# Antibody Fv variants against a bacterial sigma factor-like protein

The target is a bacterial sigma factor-like helix-turn-helix DNA-binding protein.

Target sequence: HNLELAFEKETRLELFNRALSTLPFLQREAFIFQQEGFSLMEIAELTHESQETIKSRLRYARNHIKSKVGAQL

Starting Fv, with VH and VL each numbered sequentially: VH: QVQLQQSGAEVKKPGESLKISCKGSGYSIPHLTVGWVRQMPGKGLEWMGIIIADISFIRYSPSFQGQVTISADKSISTAYMQWSSLKASDTAMYYCARNGGIFSSSSSGSRGWGFDIWGQGTMVTVSS VL: DIQMTQSPSTLSASVGDRVTITCRASQSISNYLAWYQQKPGKAPKLLIYQASNLQSGVPSRFSGSESGTEFTLTISSLQPDDFATYYCQQRYSLPLTFGQGTKLEIK

This is the structural model for those sequences.
């Protein structure tokens, strides 16, 4: 029981890390900033992009990660 | 889960250089994020700065800008803090820390959680 | 920079007492406030995140609250294990900043 949960948790984290590493840099950058707690406006300022561009990057990043993690579940 | 292992205690003389390390392990590779905290003997906690290695993002507290160098080698999941010329006033405990969340569904992100993963600390003593 | 003013600097109390420690932020920080406990020779331990949420494994006698820019850590019935120094930290913007700390001494 505990070993099964540990294996599931480790597998999901590894899939997540692999999915993250395969994102194009700009999408990965936006996603990592968001995971670190930066707001959409802060990310736009730090990257010198519009908020709409950052929203688009985040959308693609989340879809990519969902595809890779979900497909392996 | 994610663990942070720091290099051992250091005893140095003023003017010497020093580089201390903080190695991350667990499932946050390649996403290495490390914050640094100083605690002078008998004093409180001071946030020194942060590095998000995967995206080459570094920010220092204004109090430490130009005083230390924060860097990382993400291929070995290790962050560093470096002094080019130590002073007696650098005598302190140095912690590395991060939050444990790899992926957060919270609207505040992982920054809103706090440091729930800490290295054991590296004591640096600078005296003649 | 956002300054966190923590009070009192030192607090003496007896086992069983209700204890409160206060941090005031120099500006609005929403609920991005963490509380830490630190015992001598050890790394800090996260107690409360986002002003009021208990970290896993923290006893329920600890609680956090906020009113405007004032944040309070409460220990409802002080235990011997609670002898430590407590820090608040704002996490709203960089640079992250700690309060000065409150040393809780048990009589």
């Amino acid at each position: 029981h505990n070993l099964e949960l540990a294996f599931e948790k480790e597998t999901r984290l590894e899939l997540f890390n692999r999915a993250l590493s395969t994102l194009p840099f700009l999408q990965r950058e936006a996603f990592i900033f968001q995971q670190e707690g930066f707001s959409l406006m802060e990310i736009a300022e730090l990257t010198h992009e519009s908020q709409e561009t950052i929203k688009s990057r985040l959308r693609y990043a989340r879809n990519h990660i969902k595809s890779k993690v979900g497909a392996q579940l | 889960q994610v663990q942070l292992q720091q290099s051992g205690a250091e005893v140095k003389k003023p003017g010497e250089s020093l580089k201390i390390s903080c190695k991350g392990s667990g499932y946050s590779i390649p996403h290495l994020t490390v914050g640094w905290v100083r605690q002078m003997p008998g004093k409180g906690l001071e946030w020194m700065g942060i590095i998000i290695a995967d995206i080459s993002f570094i920010r220092y507290s204004p109090s430490f800008q130009g005083q230390v160098t924060i860097s990382a080698d993400k291929s070995i999941s290790t962050a560093y803090m470096q002094w080019s010329s130590l002073k007696a006033s650098d005598t302190a405990m140095y912690y590395c820390a991060r939050n444990g969340g790899i992926f957060s569904s919270s609207s505040s992100g992982s920054r809103g959680w706090g440091f729930d993963i800490w290295g054991q600390g590296t004591m640096v003593t600078v005296s003649s | 920079d956002i300054q966190m003013t923590q009070s009192p600097s030192t607090l003496s109390a007896s086992v069983g007492d209700r204890v409160t420690i206060t941090c005031r932020a120099s500006q609005s920080i929403s609920n991005y406030l963490a509380w830490y406990q630190q015992k001598p020779g050890k790394a800090p331990k996260l107690l409360i995140y986002q002003a009021s949420n208990l970290q896993s494994g923290v006893p329920s006698r600890f609680s956090g609250s906020e009113s405007g820019t004032e944040f309070t850590l409460t220990i409802s019935s002080l235990q011997p294990d609670d002898f430590a120094t407590y820090y608040c930290q704002q996490r709203y913007s960089l640079p992250l900043t700690f309060g000065q700390g409150t040393k809780l001494e048990i009589k």

All structures and outcomes here come from comparing computer-predicted interfaces, not from measurements.

## The first and second VH loops

Round 1 puts leucine in place of VH Pro30, phenylalanine in place of His31, valine in place of Asp54 and methionine in place of Ile55, and the variant ranks far lower than the start. It cannot be placed reliably on the target. Originally, VH His31 hydrogen-bonds to target Glu36, and VH Ile55 sits against target Phe25, Glu29, Ile32 and Phe33. Phenylalanine cannot make that hydrogen bond, which may contribute. The parent sequence, meaning the best design so far, changes only when a variant ranks higher.

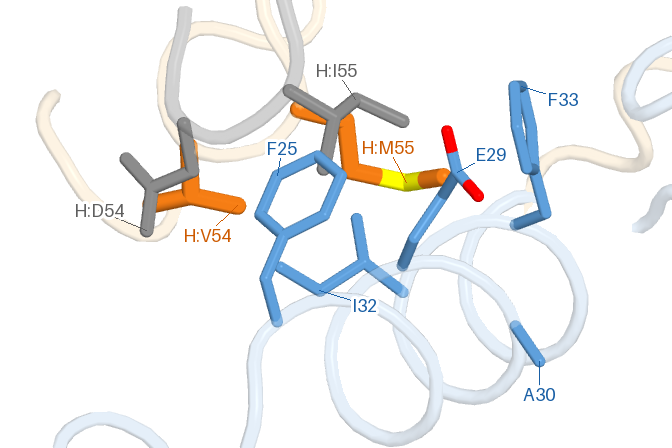
Methionine in place of VH Ile55 and valine in place of Asp54, overlaid on the parent pose near target Phe25, Glu29, Ile32 and Phe33, with old side chains gray, new ones orange and target residues blue. Each close-up shows one of several predicted models, with close polar atoms joined by dashes; a bond that most other predictions lack is treated as absent in the text.

Round 2 tries tryptophan in place of VH Tyr27, threonine in place of Ile29, aspartate in place of Thr33 and tyrosine in place of VL Leu94. It ranks lower. VH Trp27 loses the tyrosine's contacts with target Glu10, Leu13 and Asn17, while VL Tyr94 still meets target Phe38. Where VH Thr33 hydrogen-bonds to target Glu36, aspartate brings two negative charges together, a likely source of repulsion.

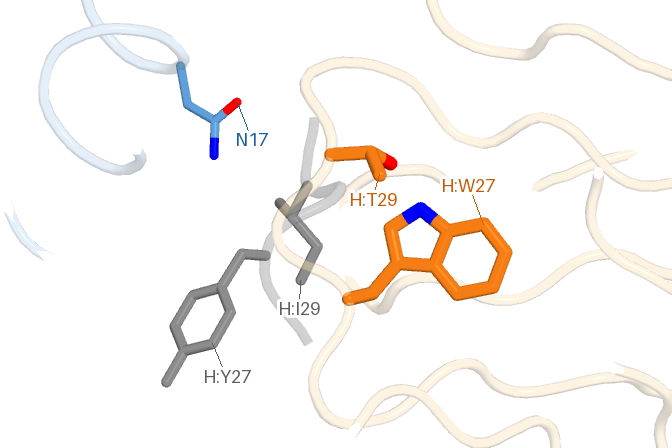
Tryptophan in place of VH Tyr27 and threonine in place of Ile29 near target Asn17, with the parent overlaid on the new pose.

With threonine in place of VH Ser28, methionine in place of Ile52, asparagine in place of Ile55 and leucine in place of Ile102, round 3 ranks far lower. No dependable pose emerges. All three isoleucines touch the target in the parent, and polar asparagine may be a poor match for the largely hydrophobic patch around target Phe25 and Phe33.

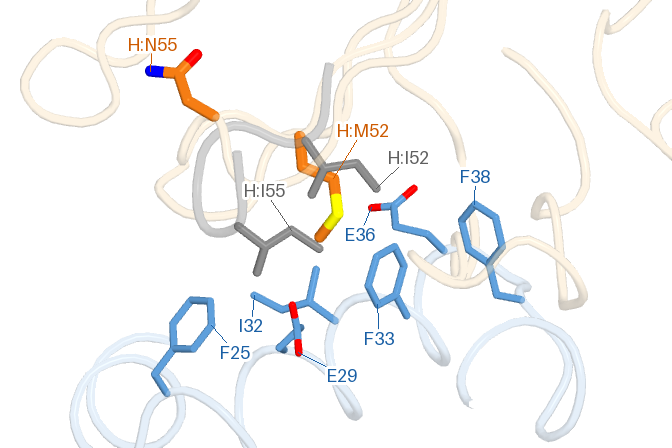
Asparagine in place of VH Ile55 and methionine in place of Ile52, overlaid on the parent pose near target Phe25, Phe33 and Glu36.

## The third VH loop and its neighbors

Round 4 introduces tyrosine in place of VH His31, phenylalanine in place of Ile102, leucine in place of Ser104 and aspartate in place of Ser106. The variant ranks higher and becomes the parent sequence. VH Tyr31 retains the histidine's contact with target Ile32 and hydrogen bond to Glu36, and its larger ring also lies against Leu20 and Glu36.

The two serines have little or no contact, whereas VH Leu104 reaches hydrophobic target Phe16 and Ile65, and VH Asp106 forms a salt bridge with target Arg62. VH Phe102 rests on target Phe16, which VH Phe103 leaves. Added nonpolar contact and charge pairing plausibly explain the gain, though no single swap can be credited.

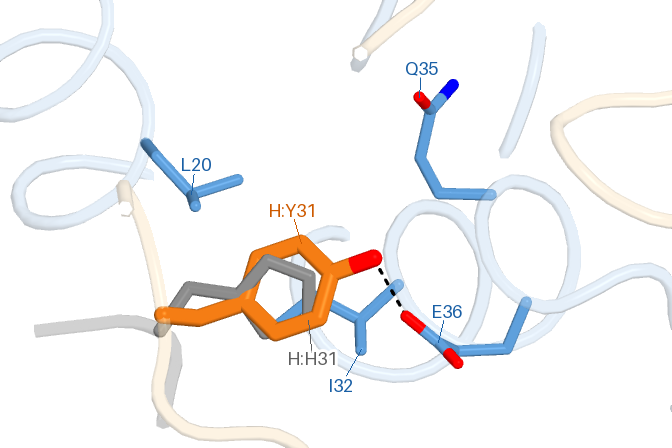
Tyrosine in place of VH His31, with target Leu20, Ile32, Gln35 and Glu36.

Round 5, with serine in place of VH Phe103 and arginine in place of Ser110, ranks higher, and both swaps join the parent sequence. VH position 103 bonds to target Gln35 through its backbone, which needs no ring. VH Arg110 preserves the serine's hydrogen bonds to target Gln35, lies along that residue and adds a salt bridge to target Glu36. A long, positive side chain appears to suit this acidic spot. VH Asp106 also gains a backbone hydrogen bond with target Arg62.

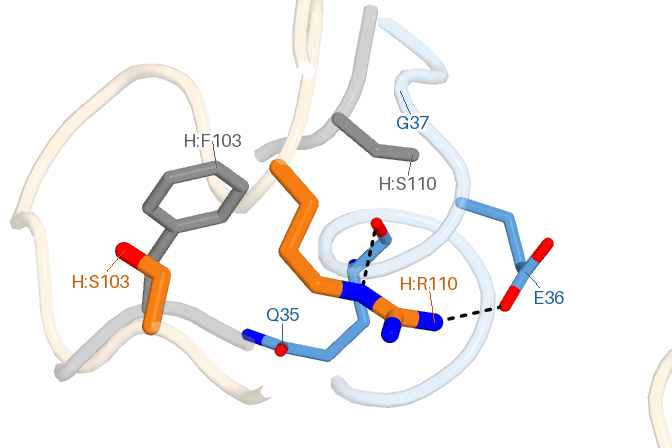
Arginine in place of VH Ser110 and serine in place of Phe103, with target Gln35, Glu36 and Gly37.

Round 6 puts asparagine in place of VH Phe57, leucine in place of Gly109, tyrosine in place of Arg110 and serine in place of Arg111. The result ranks far lower, and its placement is uncertain. Possible costs include the ring that covers target Phe33, Phe38 and Leu46, the salt bridge to target Glu36, and the hydrogen bond from VH Arg111 to the backbone of target Gly37.

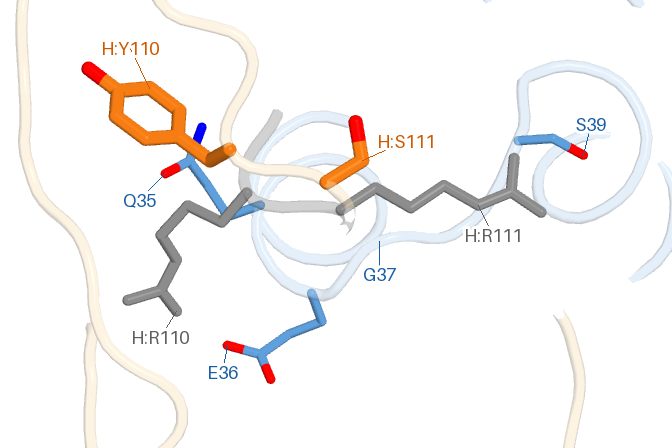
Tyrosine in place of VH Arg110 and serine in place of Arg111, overlaid on the parent pose near target Gln35, Glu36 and Gly37.

In round 7, a variant with histidine in place of VH Ser28, asparagine in place of Ile29, tryptophan in place of Phe102 and tyrosine in place of Arg110 ranks far lower. The Fv shifts, VH His28 lacks the serine's hydrogen bond to target Asn17, and VH Trp102 meets target Phe16 but not Leu13. VH Tyr110 touches target Ser39 instead of bonding to Gln35 and Glu36, probably a substantial loss.

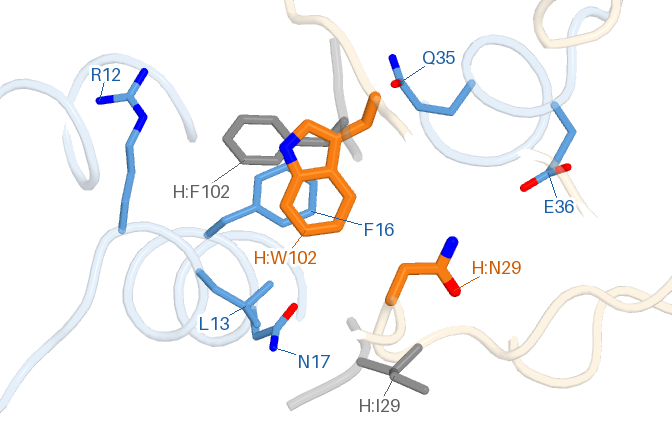
Tryptophan in place of VH Phe102 and asparagine in place of Ile29, with target Leu13, Phe16 and Asn17.

Round 8 combines valine in place of VH Asp54, histidine in place of Ser108, leucine in place of Arg111 and asparagine in place of VL Ser56. It ranks far lower, without a trustworthy pose. Of the replaced residues, only VH Arg111 has firm contacts, so leucine's inability to copy its side-chain hydrogen bond to target Gly37 is one candidate explanation.

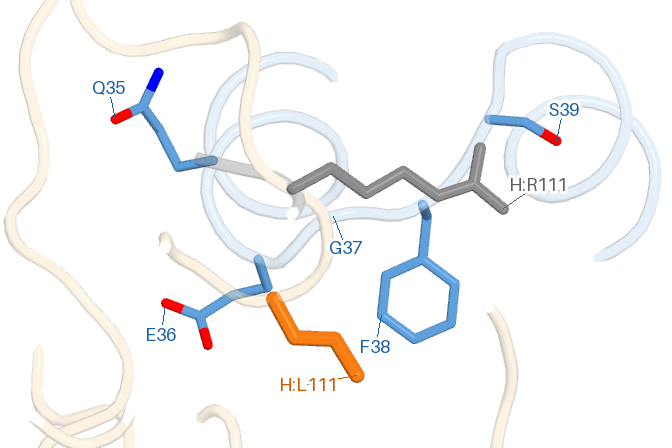
Leucine in place of VH Arg111, overlaid on the parent pose near target Glu36, Gly37 and Phe38.

## VH positions around the interface rim

Round 9 has phenylalanine in place of VH Ile29 and tyrosine in place of Gly114, and ranks lower. Neither ring makes a stable target contact, yet the Fv moves, and VH Asp106 and Arg110 each lose a hydrogen bond. The added bulk may act indirectly by reshaping the loops.

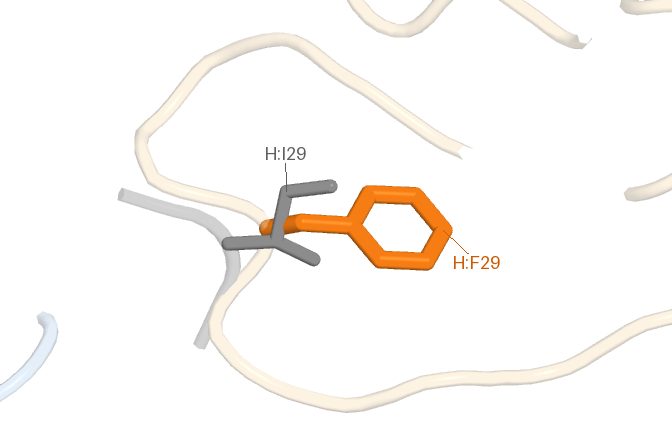
Phenylalanine in place of VH Ile29, with no target residue near enough to draw.

With histidine in place of VH Ile52 and methionine in place of Gly100, round 10 ranks far lower. VH position 52 moves from target Glu36 to Ile32, while VH Met100 finds no steady partner. In the shifted pose, VH Tyr31 loses target Ile32 and its hydrogen bond to Glu36, suggesting that the contacts around this glutamate matter.

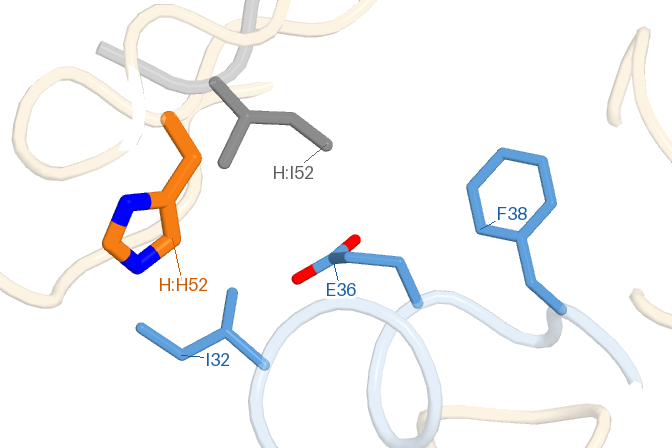
Histidine in place of VH Ile52, with target Ile32, Glu36 and Phe38.

Round 11 puts glutamate in place of VH Asp54 and tryptophan in place of Gly100. It ranks about level with the parent sequence, which is retained. The longer VH Glu54 forms a salt bridge with target Arg28 and rests on Ile32, and VH Trp100 meets target Lys9 and Leu13. VH Asp106 loses its backbone hydrogen bond with target Arg62, but the contacts do not clearly explain why the additions bring no gain.

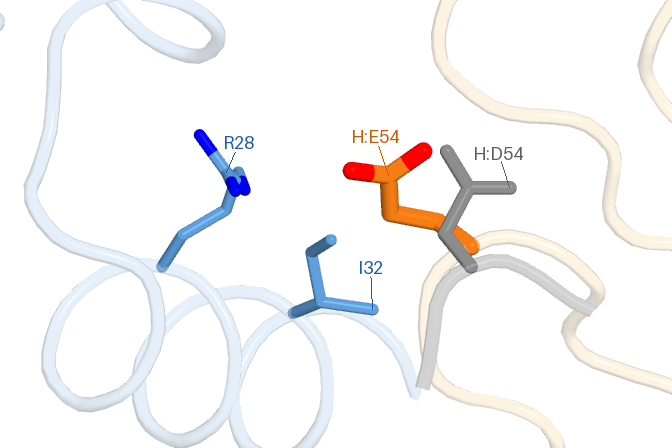
Glutamate in place of VH Asp54, with target Arg28 and Ile32.

## The target surface between Phe16 and Glu36

Round 12 carries histidine in place of VH Tyr31, tyrosine in place of Thr33, glutamate in place of Asp54 and tryptophan in place of Phe102. This variant ranks far lower. In an altered pose, VH Trp102 spreads over target Phe16, Leu20, Phe31 and Gln35, and VH Glu54 again pairs with target Arg28. However, VH positions 31 and 33 both lose their hydrogen bonds to target Glu36, which may outweigh the new contacts.

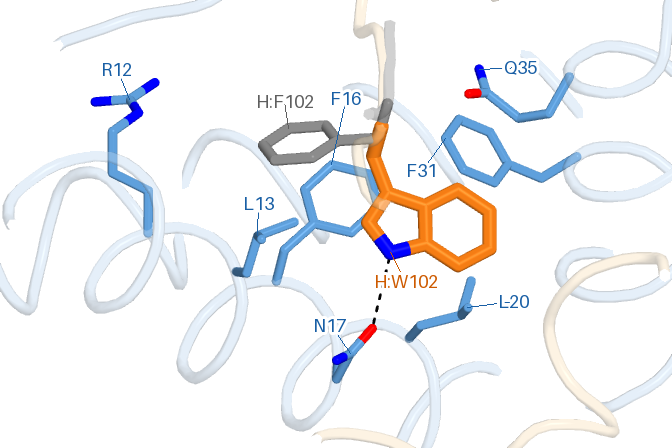
Tryptophan in place of VH Phe102, with target Phe16, Asn17, Leu20, Phe31 and Gln35.

Round 13 uses aspartate in place of VH Tyr27, lysine in place of Asp54, tryptophan in place of Phe102 and glycine in place of Ser103, and ranks far lower. VH Asp27 trades contact with target Leu13 for likely repulsion from Glu14, while VH Gly103 keeps the backbone bond to target Gln35. As in both earlier VH Trp102 variants, the pose moves and that position leaves target Leu13, so tryptophan may be too large there.

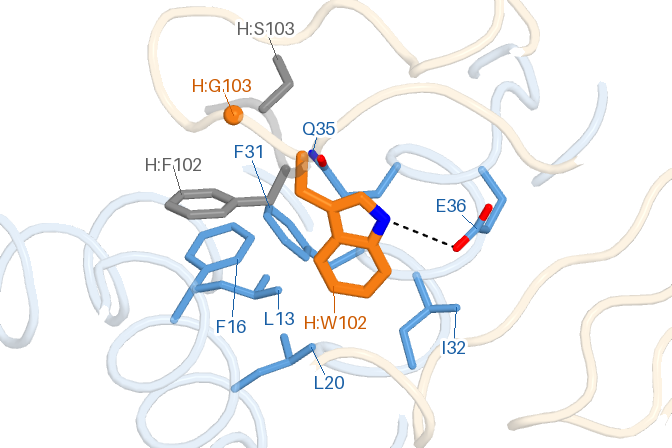
Tryptophan in place of VH Phe102 and glycine in place of Ser103, with target Phe16, Leu20, Gln35 and Glu36.

## The target patches around Phe33 and Arg62

In round 14, the swaps are leucine in place of VH Pro30, asparagine in place of Asp106, tyrosine in place of Ser107 and tyrosine in place of Arg111. The design ranks lower. Neutral VH Asn106 loses target Arg62 entirely, and VH Arg110 loses some contact with target Gln35 as the Fv shifts. These losses may outweigh the new contacts of VH Tyr111, which include target Phe38 and Glu42.

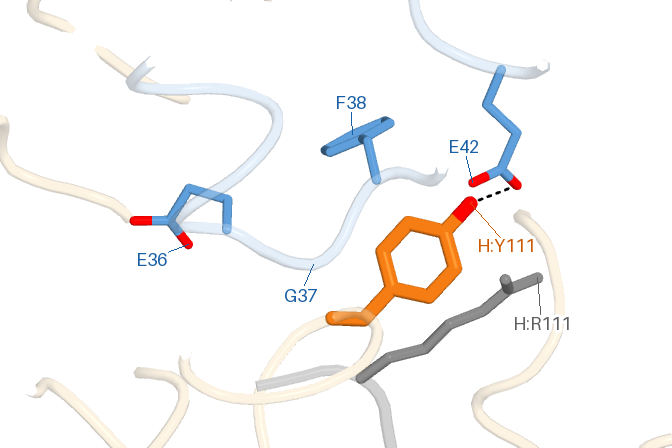
Tyrosine in place of VH Arg111 near target Glu36, Gly37, Phe38 and Glu42, with the parent overlaid on the new pose.

Round 15, with threonine in place of VH Ile55, leucine in place of Phe57, isoleucine in place of Ser103 and threonine in place of Ser105, ranks far lower. VH Leu57 and Ile103 keep their predecessors' partners, but the smaller, more polar VH Thr55 loses target Phe25 and Ile32. Poorer coverage of that patch may underlie the accompanying shift, which separates VH Tyr31 from target Glu36.

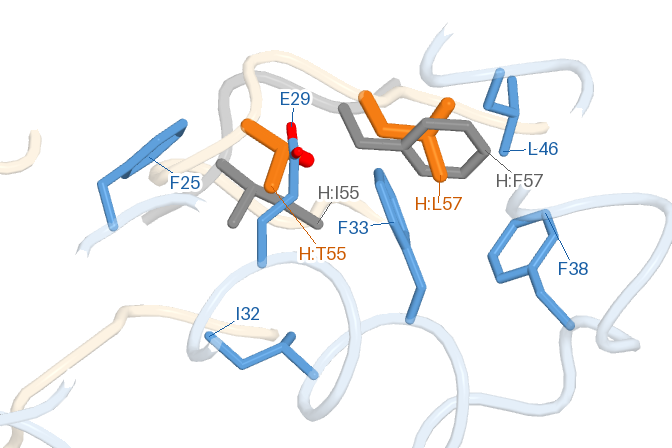
Threonine in place of VH Ile55 and leucine in place of Phe57, with target Phe25, Ile32, Phe33, Phe38 and Leu46.

Round 16 puts asparagine in place of VH Tyr31, glutamine in place of Asp54, isoleucine in place of Ser103 and glutamine in place of Leu104. It ranks lower. The pose changes, and the short VH Asn31 reaches neither target Ile32 nor Glu36. VH Gln104 gives up target Phe31, Ile65 and Lys66 for a backbone bond to Gln35. New contacts from VH Gln54 and Ile103 apparently do not compensate.

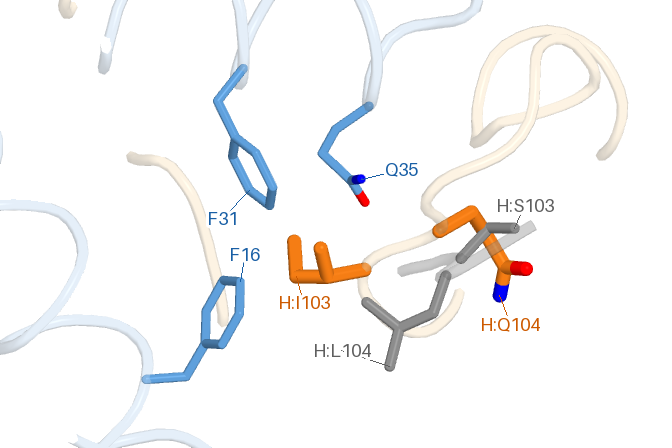
Glutamine in place of VH Leu104 and isoleucine in place of Ser103 near target Phe16, Phe31 and Gln35, with the parent overlaid on the new pose.

With tyrosine in place of VH Ser103, phenylalanine in place of Leu104, asparagine in place of Arg110 and glutamate in place of VL Ser93, round 17 ranks lower. Although the Fv moves, VH Phe104 still covers target Phe31 and Ile65, and VL Glu93 only grazes target Glu42. VH Asn110 lacks the arginine's hydrogen bonds to target Gln35 and salt bridge to Glu36, a plausible cause of the decline.

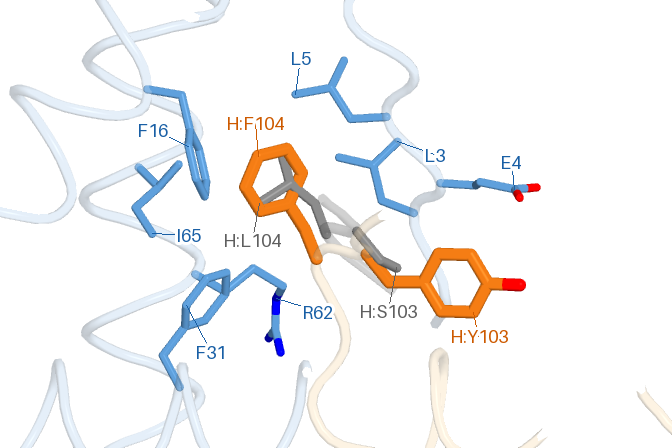
Phenylalanine in place of VH Leu104 and tyrosine in place of Ser103, with target Leu3, Phe31, Arg62 and Ile65.

## The whole interface

The best design is the round 5 sequence, carrying VH Tyr31, Phe102, Ser103, Leu104, Asp106 and Arg110. It ranks far higher than the start, and its interface is predicted with moderate confidence.

Final sequence: VH: QVQLQQSGAEVKKPGESLKISCKGSGYSIPYLTVGWVRQMPGKGLEWMGIIIADISFIRYSPSFQGQVTISADKSISTAYMQWSSLKASDTAMYYCARNGGFSLSDSSGRRGWGFDIWGQGTMVTVSS VL: DIQMTQSPSTLSASVGDRVTITCRASQSISNYLAWYQQKPGKAPKLLIYQASNLQSGVPSRFSGSESGTEFTLTISSLQPDDFATYYCQQRYSLPLTFGQGTKLEIK

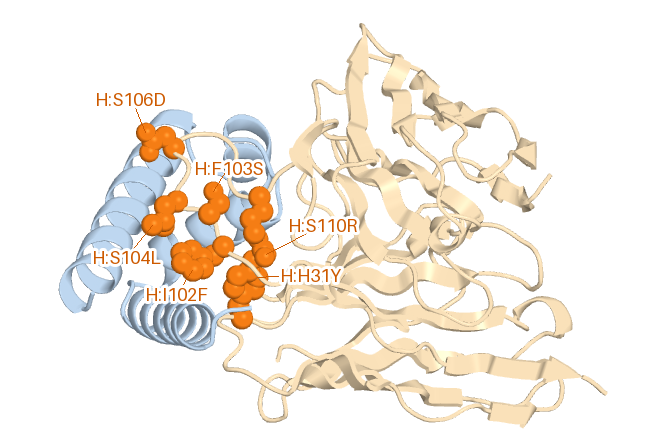
The final complex, with the target pale blue, the Fv pale orange and side chains that differ from the start as orange spheres.

The predictions favor surrounding target Glu36 with hydrogen-bond donors and positive charge, supplied by VH Tyr31, Thr33 and Arg110. They also favor an acid at VH 106 opposite target Arg62, and VH Arg111 against the backbone of target Gly37.

Hydrophobic side chains carry most of the remaining interface. VH Ile55 and Phe57, with VL Leu94, cover target Phe25, Phe33 and Phe38. VH Tyr27 and Phe102 cover target Leu13 and Phe16, and VH Leu104 meets target Phe31 and Ile65.

Because the swaps come in groups, each individual preference is an inference. The predictions argue against acids at VH 27 or 33, polar residues at VH 55 or 104, tryptophan at VH 102, and neutral replacements for VH Asp106 or Arg110. They favor preserving the contacts with target Gln35, Glu36 and Arg62 over adding new ones that move the Fv.